# Fitting a minibinder to a proline-rich, acidic surface

How does a helical binder grip a surface made largely of loops, where prolines and hydrophobic side chains lie among acidic groups that prefer water? That is the problem posed by our target, an N-acetyltransferase domain-containing protein from Gammaproteobacteria. All the structures and outcomes here are model predictions, with no experiment behind them.

The target: MAEMEFRAKDGNSYTIKIDDKGERIEVFLQGVNLGHILLERRCDPPIEPEHFYINDLALNKYRGKGLGEAALLFHINQFGVPILAAREHGPKREDGSHLIDDGVPFIRRMREKGIVCPEPEERD

The 63-residue minibinder, our first working design: RFEIPKNLNDEEMERLLEKYKRKFGVSDEEAKEIRKDPKEFRKLLLKWLRKFIDIVNEWYDRR

The two are predicted to dock like this:
């Protein structure tokens, strides 16, 4: 269990918690769970380098406060392992996940900042 | 940190194909057709793997 405090620009102090495996990040305000980020650790050398894959983003109501970014930066600080996410328009059926709704703009921004890796096939 | 493989054996190529299918939504029928032209498909998979490894290594380099 790792935990940090994050002071957002709204003046609130949020608590960010990461489990020991790095596969669940939870965000709290005054003891109330506001949501989570779920990740899956993947590694299959020589064909897949070690990384965490984002399976679920459940912080949509609290976007624009920097909570998702702070959560991922804390994860990187704790594990030092690359973070990847689904393609913006990837198929849901084969991998069981894809980006929808407000997750697309968030992941795009995280890729722009180098927090989340770009898509391997991305040309832009 | 992660070395780009020069060659992959058949078992490794099949594992890579399965990851590619999952990532890009290739149907079982499309995968069957792809297996009929293994030379061009092998090039595609290795190119994708090299890009993936480059992206990961760049992430490490920027940290």
């Amino acid at each position: 269990m790792a935990e940090m405090e994050f002071r957002a620009k709204d003046g609130n102090s949020y608590t960010i918690k990461i489990d020991d495996k790095g596969e669940r990040i939870e965000v709290f305000l005054q003891g109330v769970n506001l949501g989570h980020i779920l990740l899956e650790r993947r590694c299959d050398p020589p064909i897949e380098p070690e990384h965490f894959y984002i399976n679920d983003l459940a912080l949509n109501k609290y976007r624009g406060k920097g909570l998702g970014e702070a959560a991922l930066l804390f994860h990187i600080n704790q594990f030092g392992v690359p973070i990847l996410a689904a393609r913006e328009h990837g198929p849901k059926r084969e991998d069981g996940s894809h980006l929808i709704d407000d997750g697309v703009p968030f992941i795009r921004r995280m890729r722009e900042k180098g927090i989340v890796c770009p898509e391997p096939e991305e040309r832009d | 940190r992660f070395e780009i493989p020069k060659n992959l054996n058949d078992e490794e190529m099949e594992r890579l194909l399965e990851k590619y299918k999952r990532k890009f939504g290739v149907s079982d029928e499309e995968a069957k057709e792809i297996r009929k032209d293994p030379k061009e498909f092998r090039k595609l998979l290795l190119k994708w793997l090299r890009k993936f490894i480059d992206i990961v290594n760049e992430w490490y380099d920027r940290r």

## Round 1: phenylalanine 2 to valine, tryptophan 59 to leucine

Predicted binding is far weaker, and no reliable pose emerges. In the binder's third helix, Trp59 normally packs against target Ile76, Val81, Pro82 and Cys117 and hydrogen-bonds to nearby backbone. Leucine's side chain cannot make such bonds, though shrinking binder Phe2, beside target Pro49, may also matter.

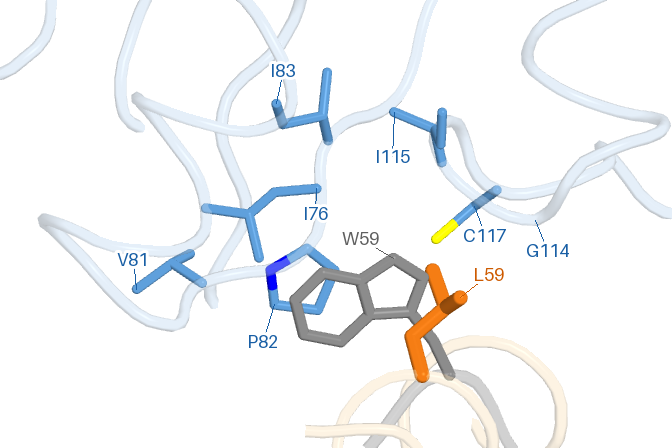
Tryptophan 59 to leucine near target Ile76, Pro82 and Cys117, with the old side chain gray, the new orange and the target blue. These views use one predicted model apiece and draw its polar contacts as dashes; the text follows the consensus of the predictions, so the two can differ.

## Round 2: glutamate 12 to methionine, leucine 16 to tyrosine, lysine 21 to glutamate, lysine 23 to asparagine

This variant badly underperforms in silico and cannot be placed with confidence. The first two mutations alter the first helix's contacts with target Pro46 and Ile47, making them likelier culprits than the loss of two scarcely engaged lysines.

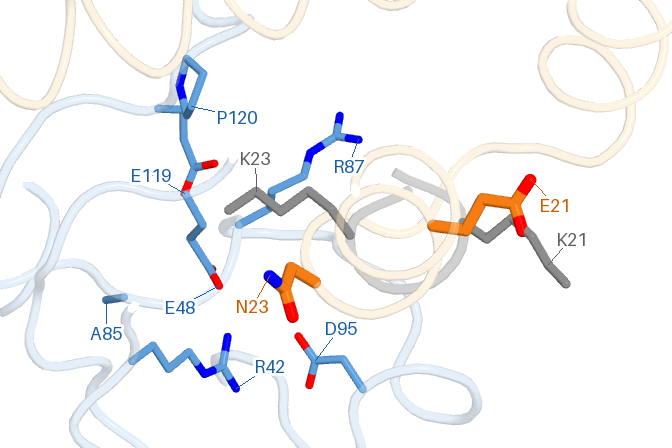
Lysine 23 to asparagine and lysine 21 to glutamate, overlaid on the earlier pose with target Arg87 and Glu119.

## Round 3: arginine 15 to proline, phenylalanine 52 to valine

The pair is predicted to destabilize the complex severely, leaving its geometry uncertain. Proline removes a salt bridge to target Asp44 and may kink the helix, while valine lacks the ring that covers target Pro49, His51 and Leu84.

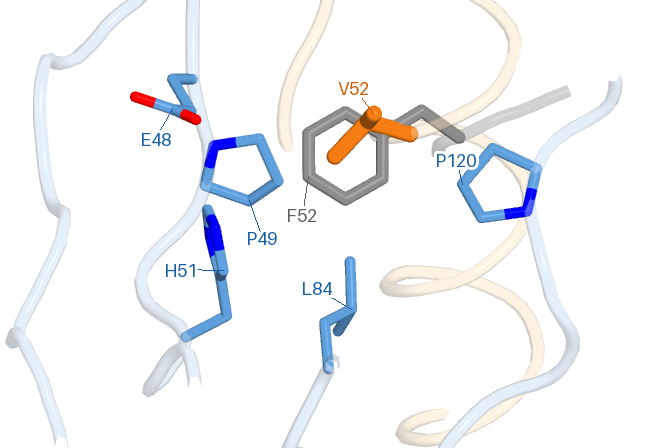
Phenylalanine 52 to valine near target Pro49, His51 and Leu84.

## Round 4: leucine 8 to isoleucine

Predicted binding falls sharply, with no dependable pose. Binder Leu8 sits in a loop against target Ile47. Isoleucine is equally large and greasy but branches closer to the backbone, so shape probably matters here.

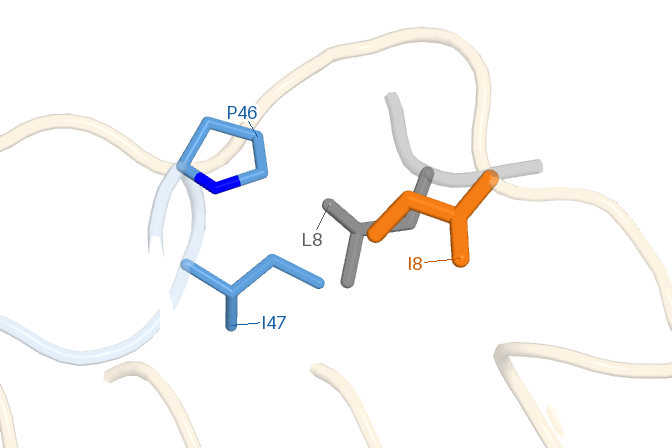
Leucine 8 to isoleucine beside target Pro46 and Ile47.

## Round 5: phenylalanine 2 to leucine, proline 5 to serine, arginine 15 to tyrosine, lysine 19 to arginine

We get much weaker predicted binding and no trustworthy structure. Tyrosine cannot replace binder Arg15's salt bridge to target Asp44, a plausible cause that we cannot separate from the other mutations.

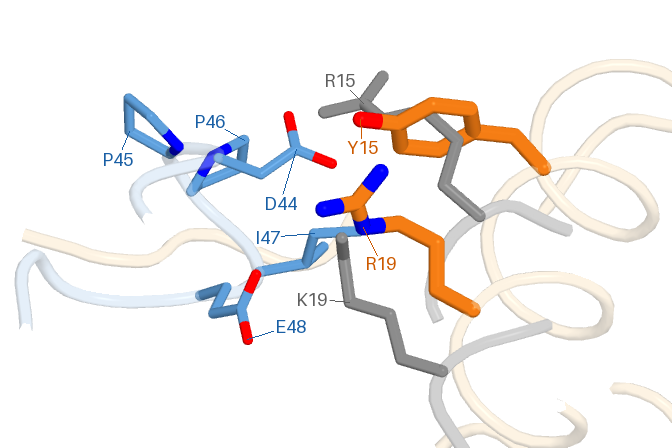
Lysine 19 to arginine and arginine 15 to tyrosine, overlaid on the earlier pose with target Asp44 and Glu48.

## Round 6: leucine 8 to phenylalanine, arginine 22 to alanine

The variant underperforms in silico, so we still hold the starting design. Phenylalanine keeps contact with target Ile47, and the arginine has little contact to lose. Packing against target Pro49 and Cys117 diminishes elsewhere, suggesting that the binder shifts.

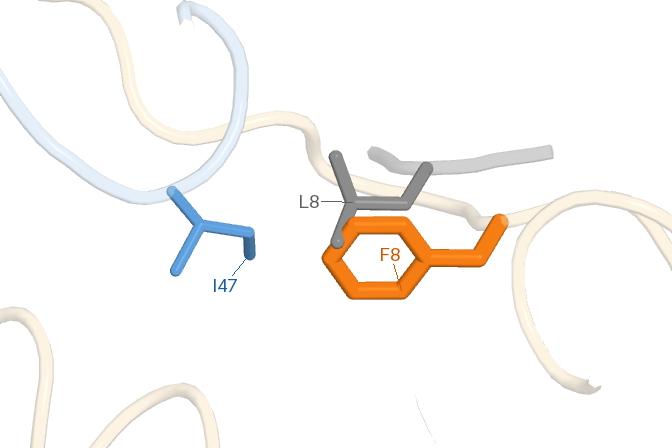
Leucine 8 to phenylalanine at target Ile47, with the old binder overlaid on the new pose.

## Round 7: lysine 51 to glutamate, valine 56 to methionine

Predicted binding is stronger, and both third-helix mutations enter the working design. Where valine reaches only target Pro49, the longer, flexible methionine also reaches His51, Pro82 and Leu84. Binder position 51 still only grazes target Glu121, so fuller packing is the likelier explanation, though it is not tested alone.

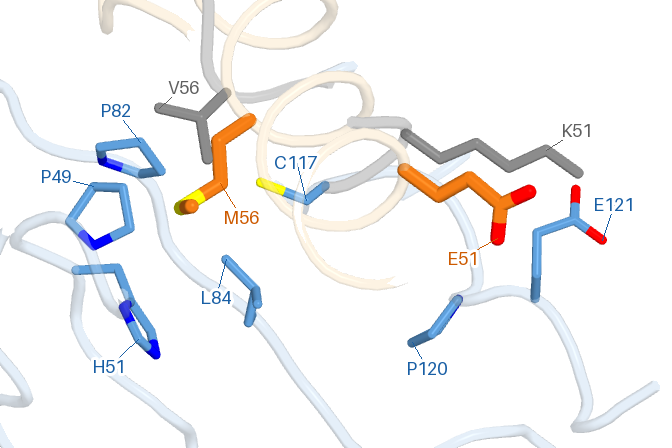
Valine 56 to methionine and lysine 51 to glutamate, with target Pro49, Pro82, Leu84 and Glu121.

## Round 8: lysine 19 to leucine, tryptophan 48 to phenylalanine

Together these are predicted to stabilize the complex, and we keep both. Binder Leu19 gives up salt bridges to target Asp44 and Glu48 but still lies against Ile47 and Glu48. Binder Phe48 finds target Pro120, while binder Arg22 and Lys23 form new salt bridges that may offset the loss.

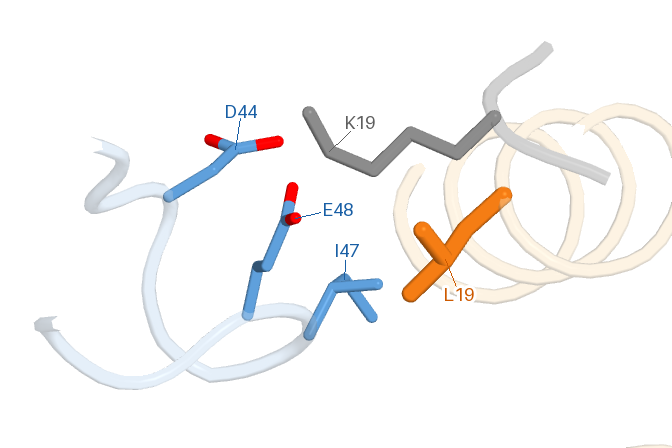
Lysine 19 to leucine beside target Asp44, Ile47 and Glu48.

## Round 9: leucine 19 to alanine, glutamate 51 to arginine

Here predicted binding weakens. Alanine hardly reaches target Ile47 and Glu48. Arginine might seem suited to an acidic neighborhood, yet it loses what binder Glu51 now provides: packing on target Pro120 and a hydrogen bond to the Glu121 backbone.

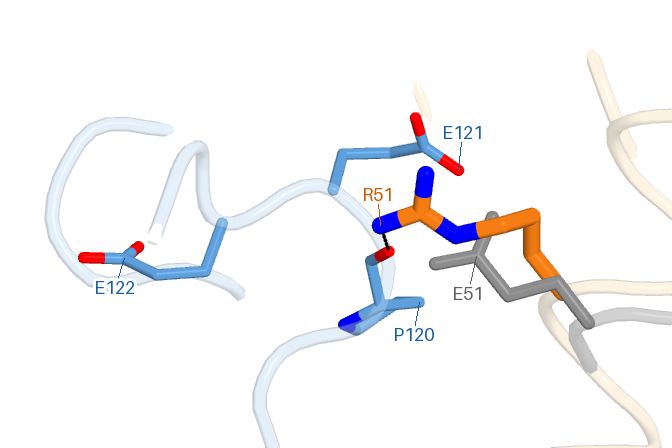
Glutamate 51 to arginine near target Pro120, Glu121 and Glu122.

## Round 10: phenylalanine 2 to tryptophan, arginine 22 to lysine, glutamate 51 to glutamine, arginine 63 to phenylalanine

The result is roughly a tie in silico, and the working design stays. The new aromatic rings reach target Pro45 and Ile76, and glutamine preserves glutamate's contacts. Salt bridges to target Glu48 and Glu94 disappear, perhaps canceling the gains.

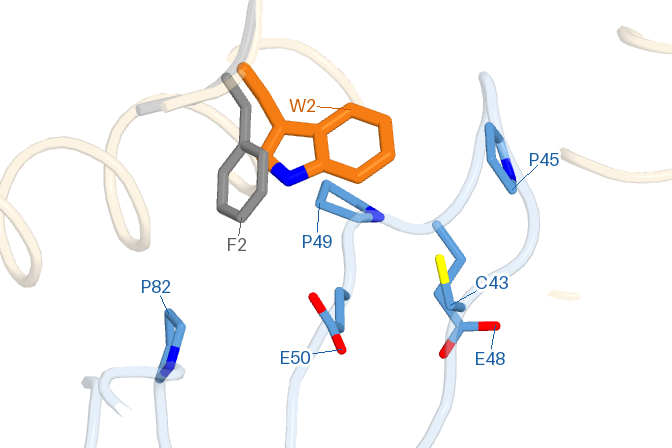
Phenylalanine 2 to tryptophan among target Cys43, Pro45, Pro49 and Pro82.

## Round 11: isoleucine 55 to alanine, methionine 56 to glutamine

These mutations are predicted to destabilize the complex. Alanine retains target Pro118 but loses Cys117 and Pro120. Glutamine occupies much of methionine's hydrophobic patch, where burying a polar amide is probably costly.

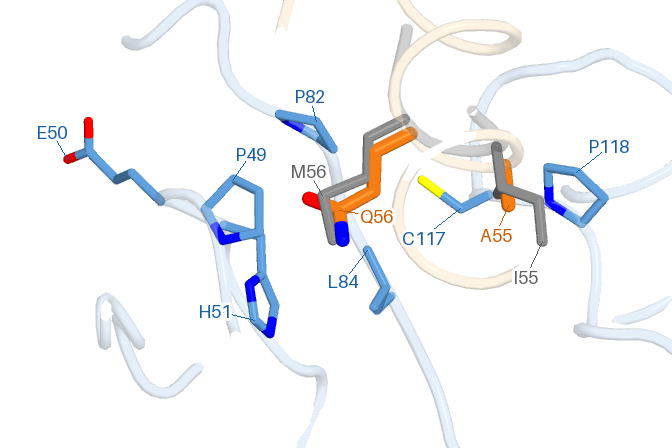
Methionine 56 to glutamine and isoleucine 55 to alanine, with target Pro82, Leu84 and Pro118.

## Round 12: leucine 16 to phenylalanine, lysine 23 to methionine, valine 26 to phenylalanine, phenylalanine 48 to leucine

This set underperforms by a wide margin in silico. Binder Met23 trades salt bridges with target Glu94 and Glu119 for contacts around His51 and Tyr53, and binder Leu48 lets go of target Pro120. The new packing apparently fails to compensate.

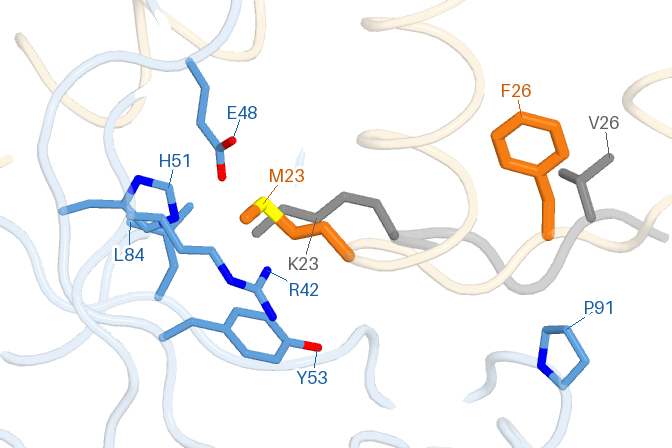
Lysine 23 to methionine and valine 26 to phenylalanine near target His51, Tyr53 and Pro91, with the old binder overlaid on the new pose.

## Round 13: arginine 63 to glutamine

Glutamine outperforms arginine in silico and joins the working design. At the binder's C-terminus, both hydrogen-bond to the backbone of target Gly114, so the contacts do not explain the gain.

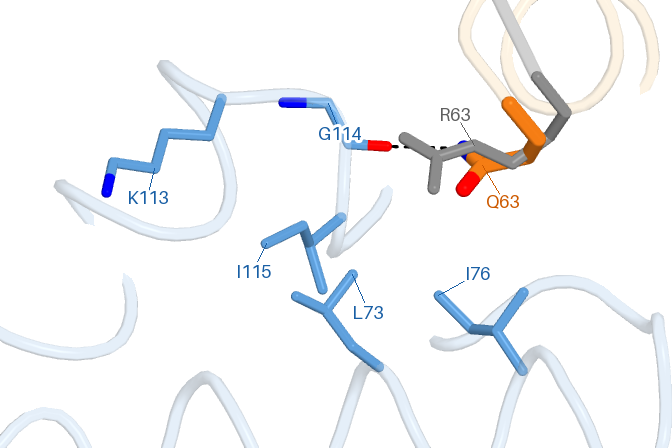
Arginine 63 to glutamine near target Lys113 and Gly114.

## Round 14: leucine 49 to serine, glutamate 51 to glutamine, isoleucine 53 to leucine, tyrosine 60 to histidine

Predicted binding drops steeply, and the pose is unresolved. Small, polar serine probably sacrifices packing on target Ile47, although the binder's contacts with target Pro49 and Pro82 are also at stake.

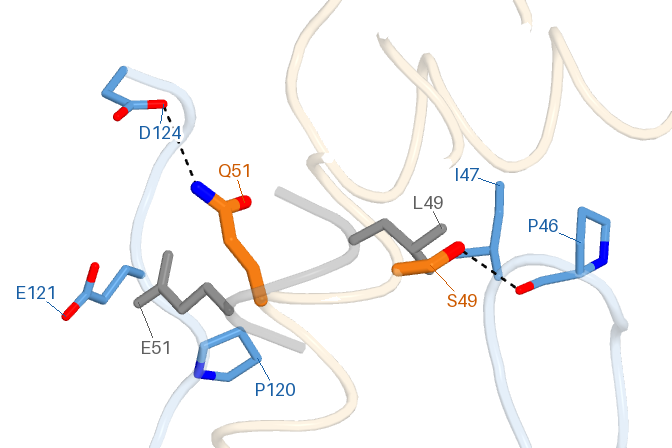
Glutamate 51 to glutamine and leucine 49 to serine, with target Ile47, Pro120 and Glu121.

## Round 15: arginine 62 to histidine

Predicted binding is essentially unchanged, and we retain arginine. Either residue rests against target Gly114 from the end of the third helix, suggesting that this charge is dispensable.

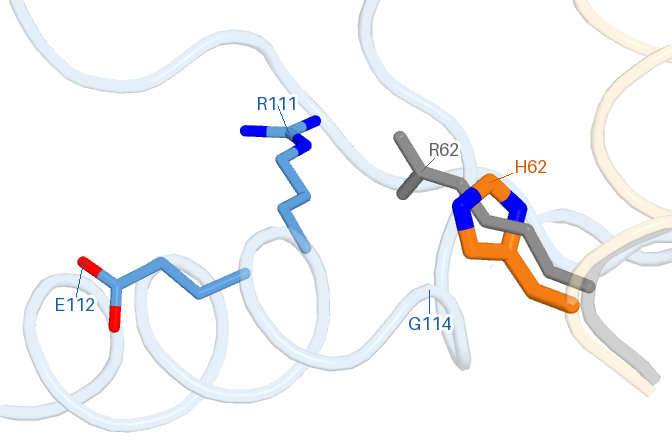
Arginine 62 to histidine near target Glu112 and Gly114.

## Round 16: glutamate 51 to asparagine

Asparagine performs about equally in silico and is not adopted. Its packing moves from target Pro120 to Glu121, but the backbone hydrogen bond survives. That bond may matter more than charge.

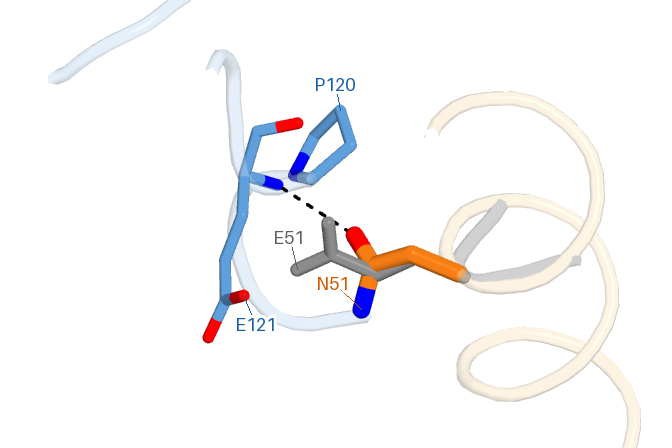
Glutamate 51 to asparagine beside target Pro120 and Glu121.

## Round 17: glutamate 12 to arginine, glutamine 63 to threonine

The prediction is a strongly destabilized complex. Threonine loses the bond to target Gly114. Binder Arg12 still touches target Pro46, but binder Arg15 loses its hold on target Pro45 and Ile47, possibly because the two arginines repel each other.

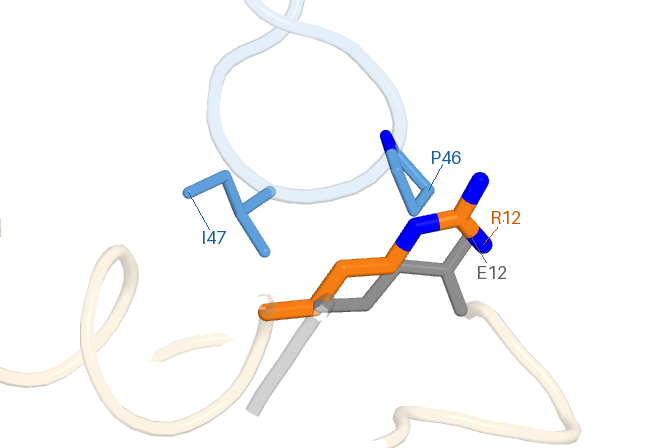
Glutamate 12 to arginine beside target Pro46 and Ile47.

## Round 18: leucine 16 to isoleucine, lysine 23 to tyrosine, serine 27 to glutamine, tyrosine 60 to asparagine

This combination underperforms in silico. Binder Tyr23 gives up the salt bridge to target Glu119, and binder Asn60 only brushes target Gly80 and Pro82. Either loss could contribute, while contacts at the other mutated positions are unchanged.

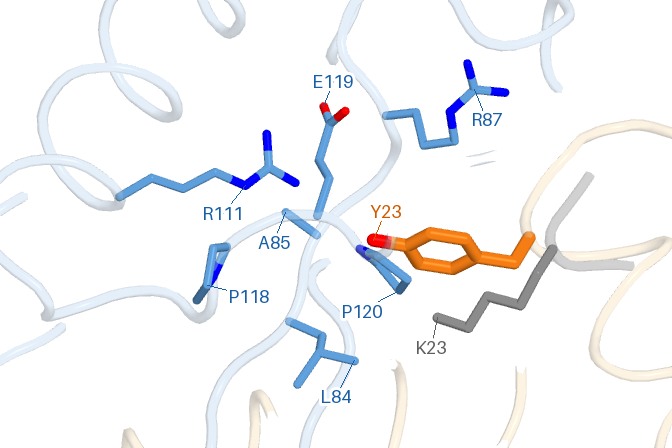
Lysine 23 to tyrosine near target Arg87, Glu119 and Pro120.

## Round 19: phenylalanine 2 to leucine, lysine 21 to glutamine, lysine 47 to alanine, isoleucine 55 to asparagine

Predicted binding strengthens, and all four are carried forward. Binder Ala47 packs against target Arg123, where lysine brings like charges together. Binder Asn55 trades some packing for a hydrogen bond to the backbone of target Pro118. Both plausibly help, though neither is isolated. Binder Leu2 keeps target Pro49, and binder Gln21 stays off the interface.

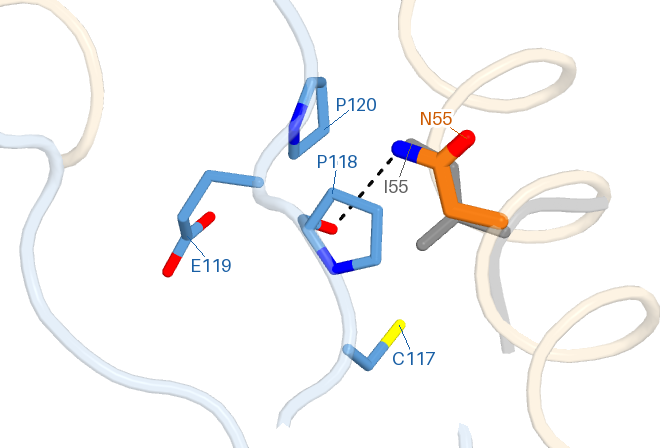
Isoleucine 55 to asparagine beside target Cys117, Pro118 and Pro120.

## What this target wants from a binder

Round 19 gives the best design, which far outperforms the start in silico: RLEIPKNLNDEEMERLLELYQRKFGVSDEEAKEIRKDPKEFRKLLLAFLREFIDNMNEWYDRQ

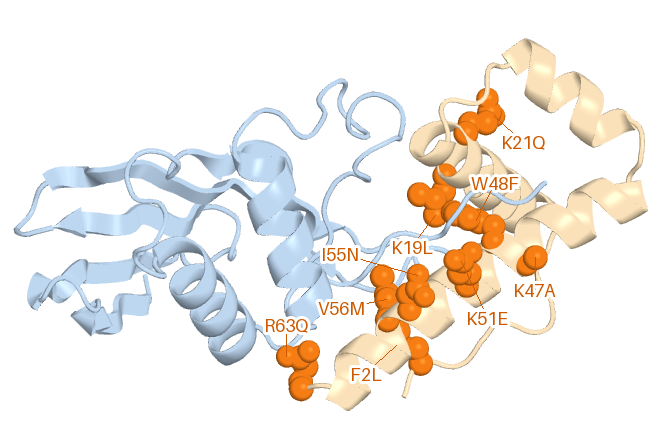
The final complex, with the target pale blue, the binder pale orange and the mutated side chains as orange spheres.

The predictions favor hydrophobic side chains along the target's Pro46 to Pro49 loop and around its Pro82. The binder supplies leucines 8, 16, 19 and 49, with Phe52, Met56, Trp59 and Tyr60, while its Phe48 covers target Pro120. Of these, only Leu8 is tested alone.

Around that core, they favor binder Arg15, Arg22 and Lys23 opposite target carboxylates, a small neutral residue at binder position 47, and polar residues at 51, 55 and 63 that hydrogen-bond to target backbone. They disfavor reshaping the binder's Leu8, shrinking its core aromatics, making its positions 49 or 56 polar, and placing arginine at 12 or 51, though most of those warnings rest on combined mutations.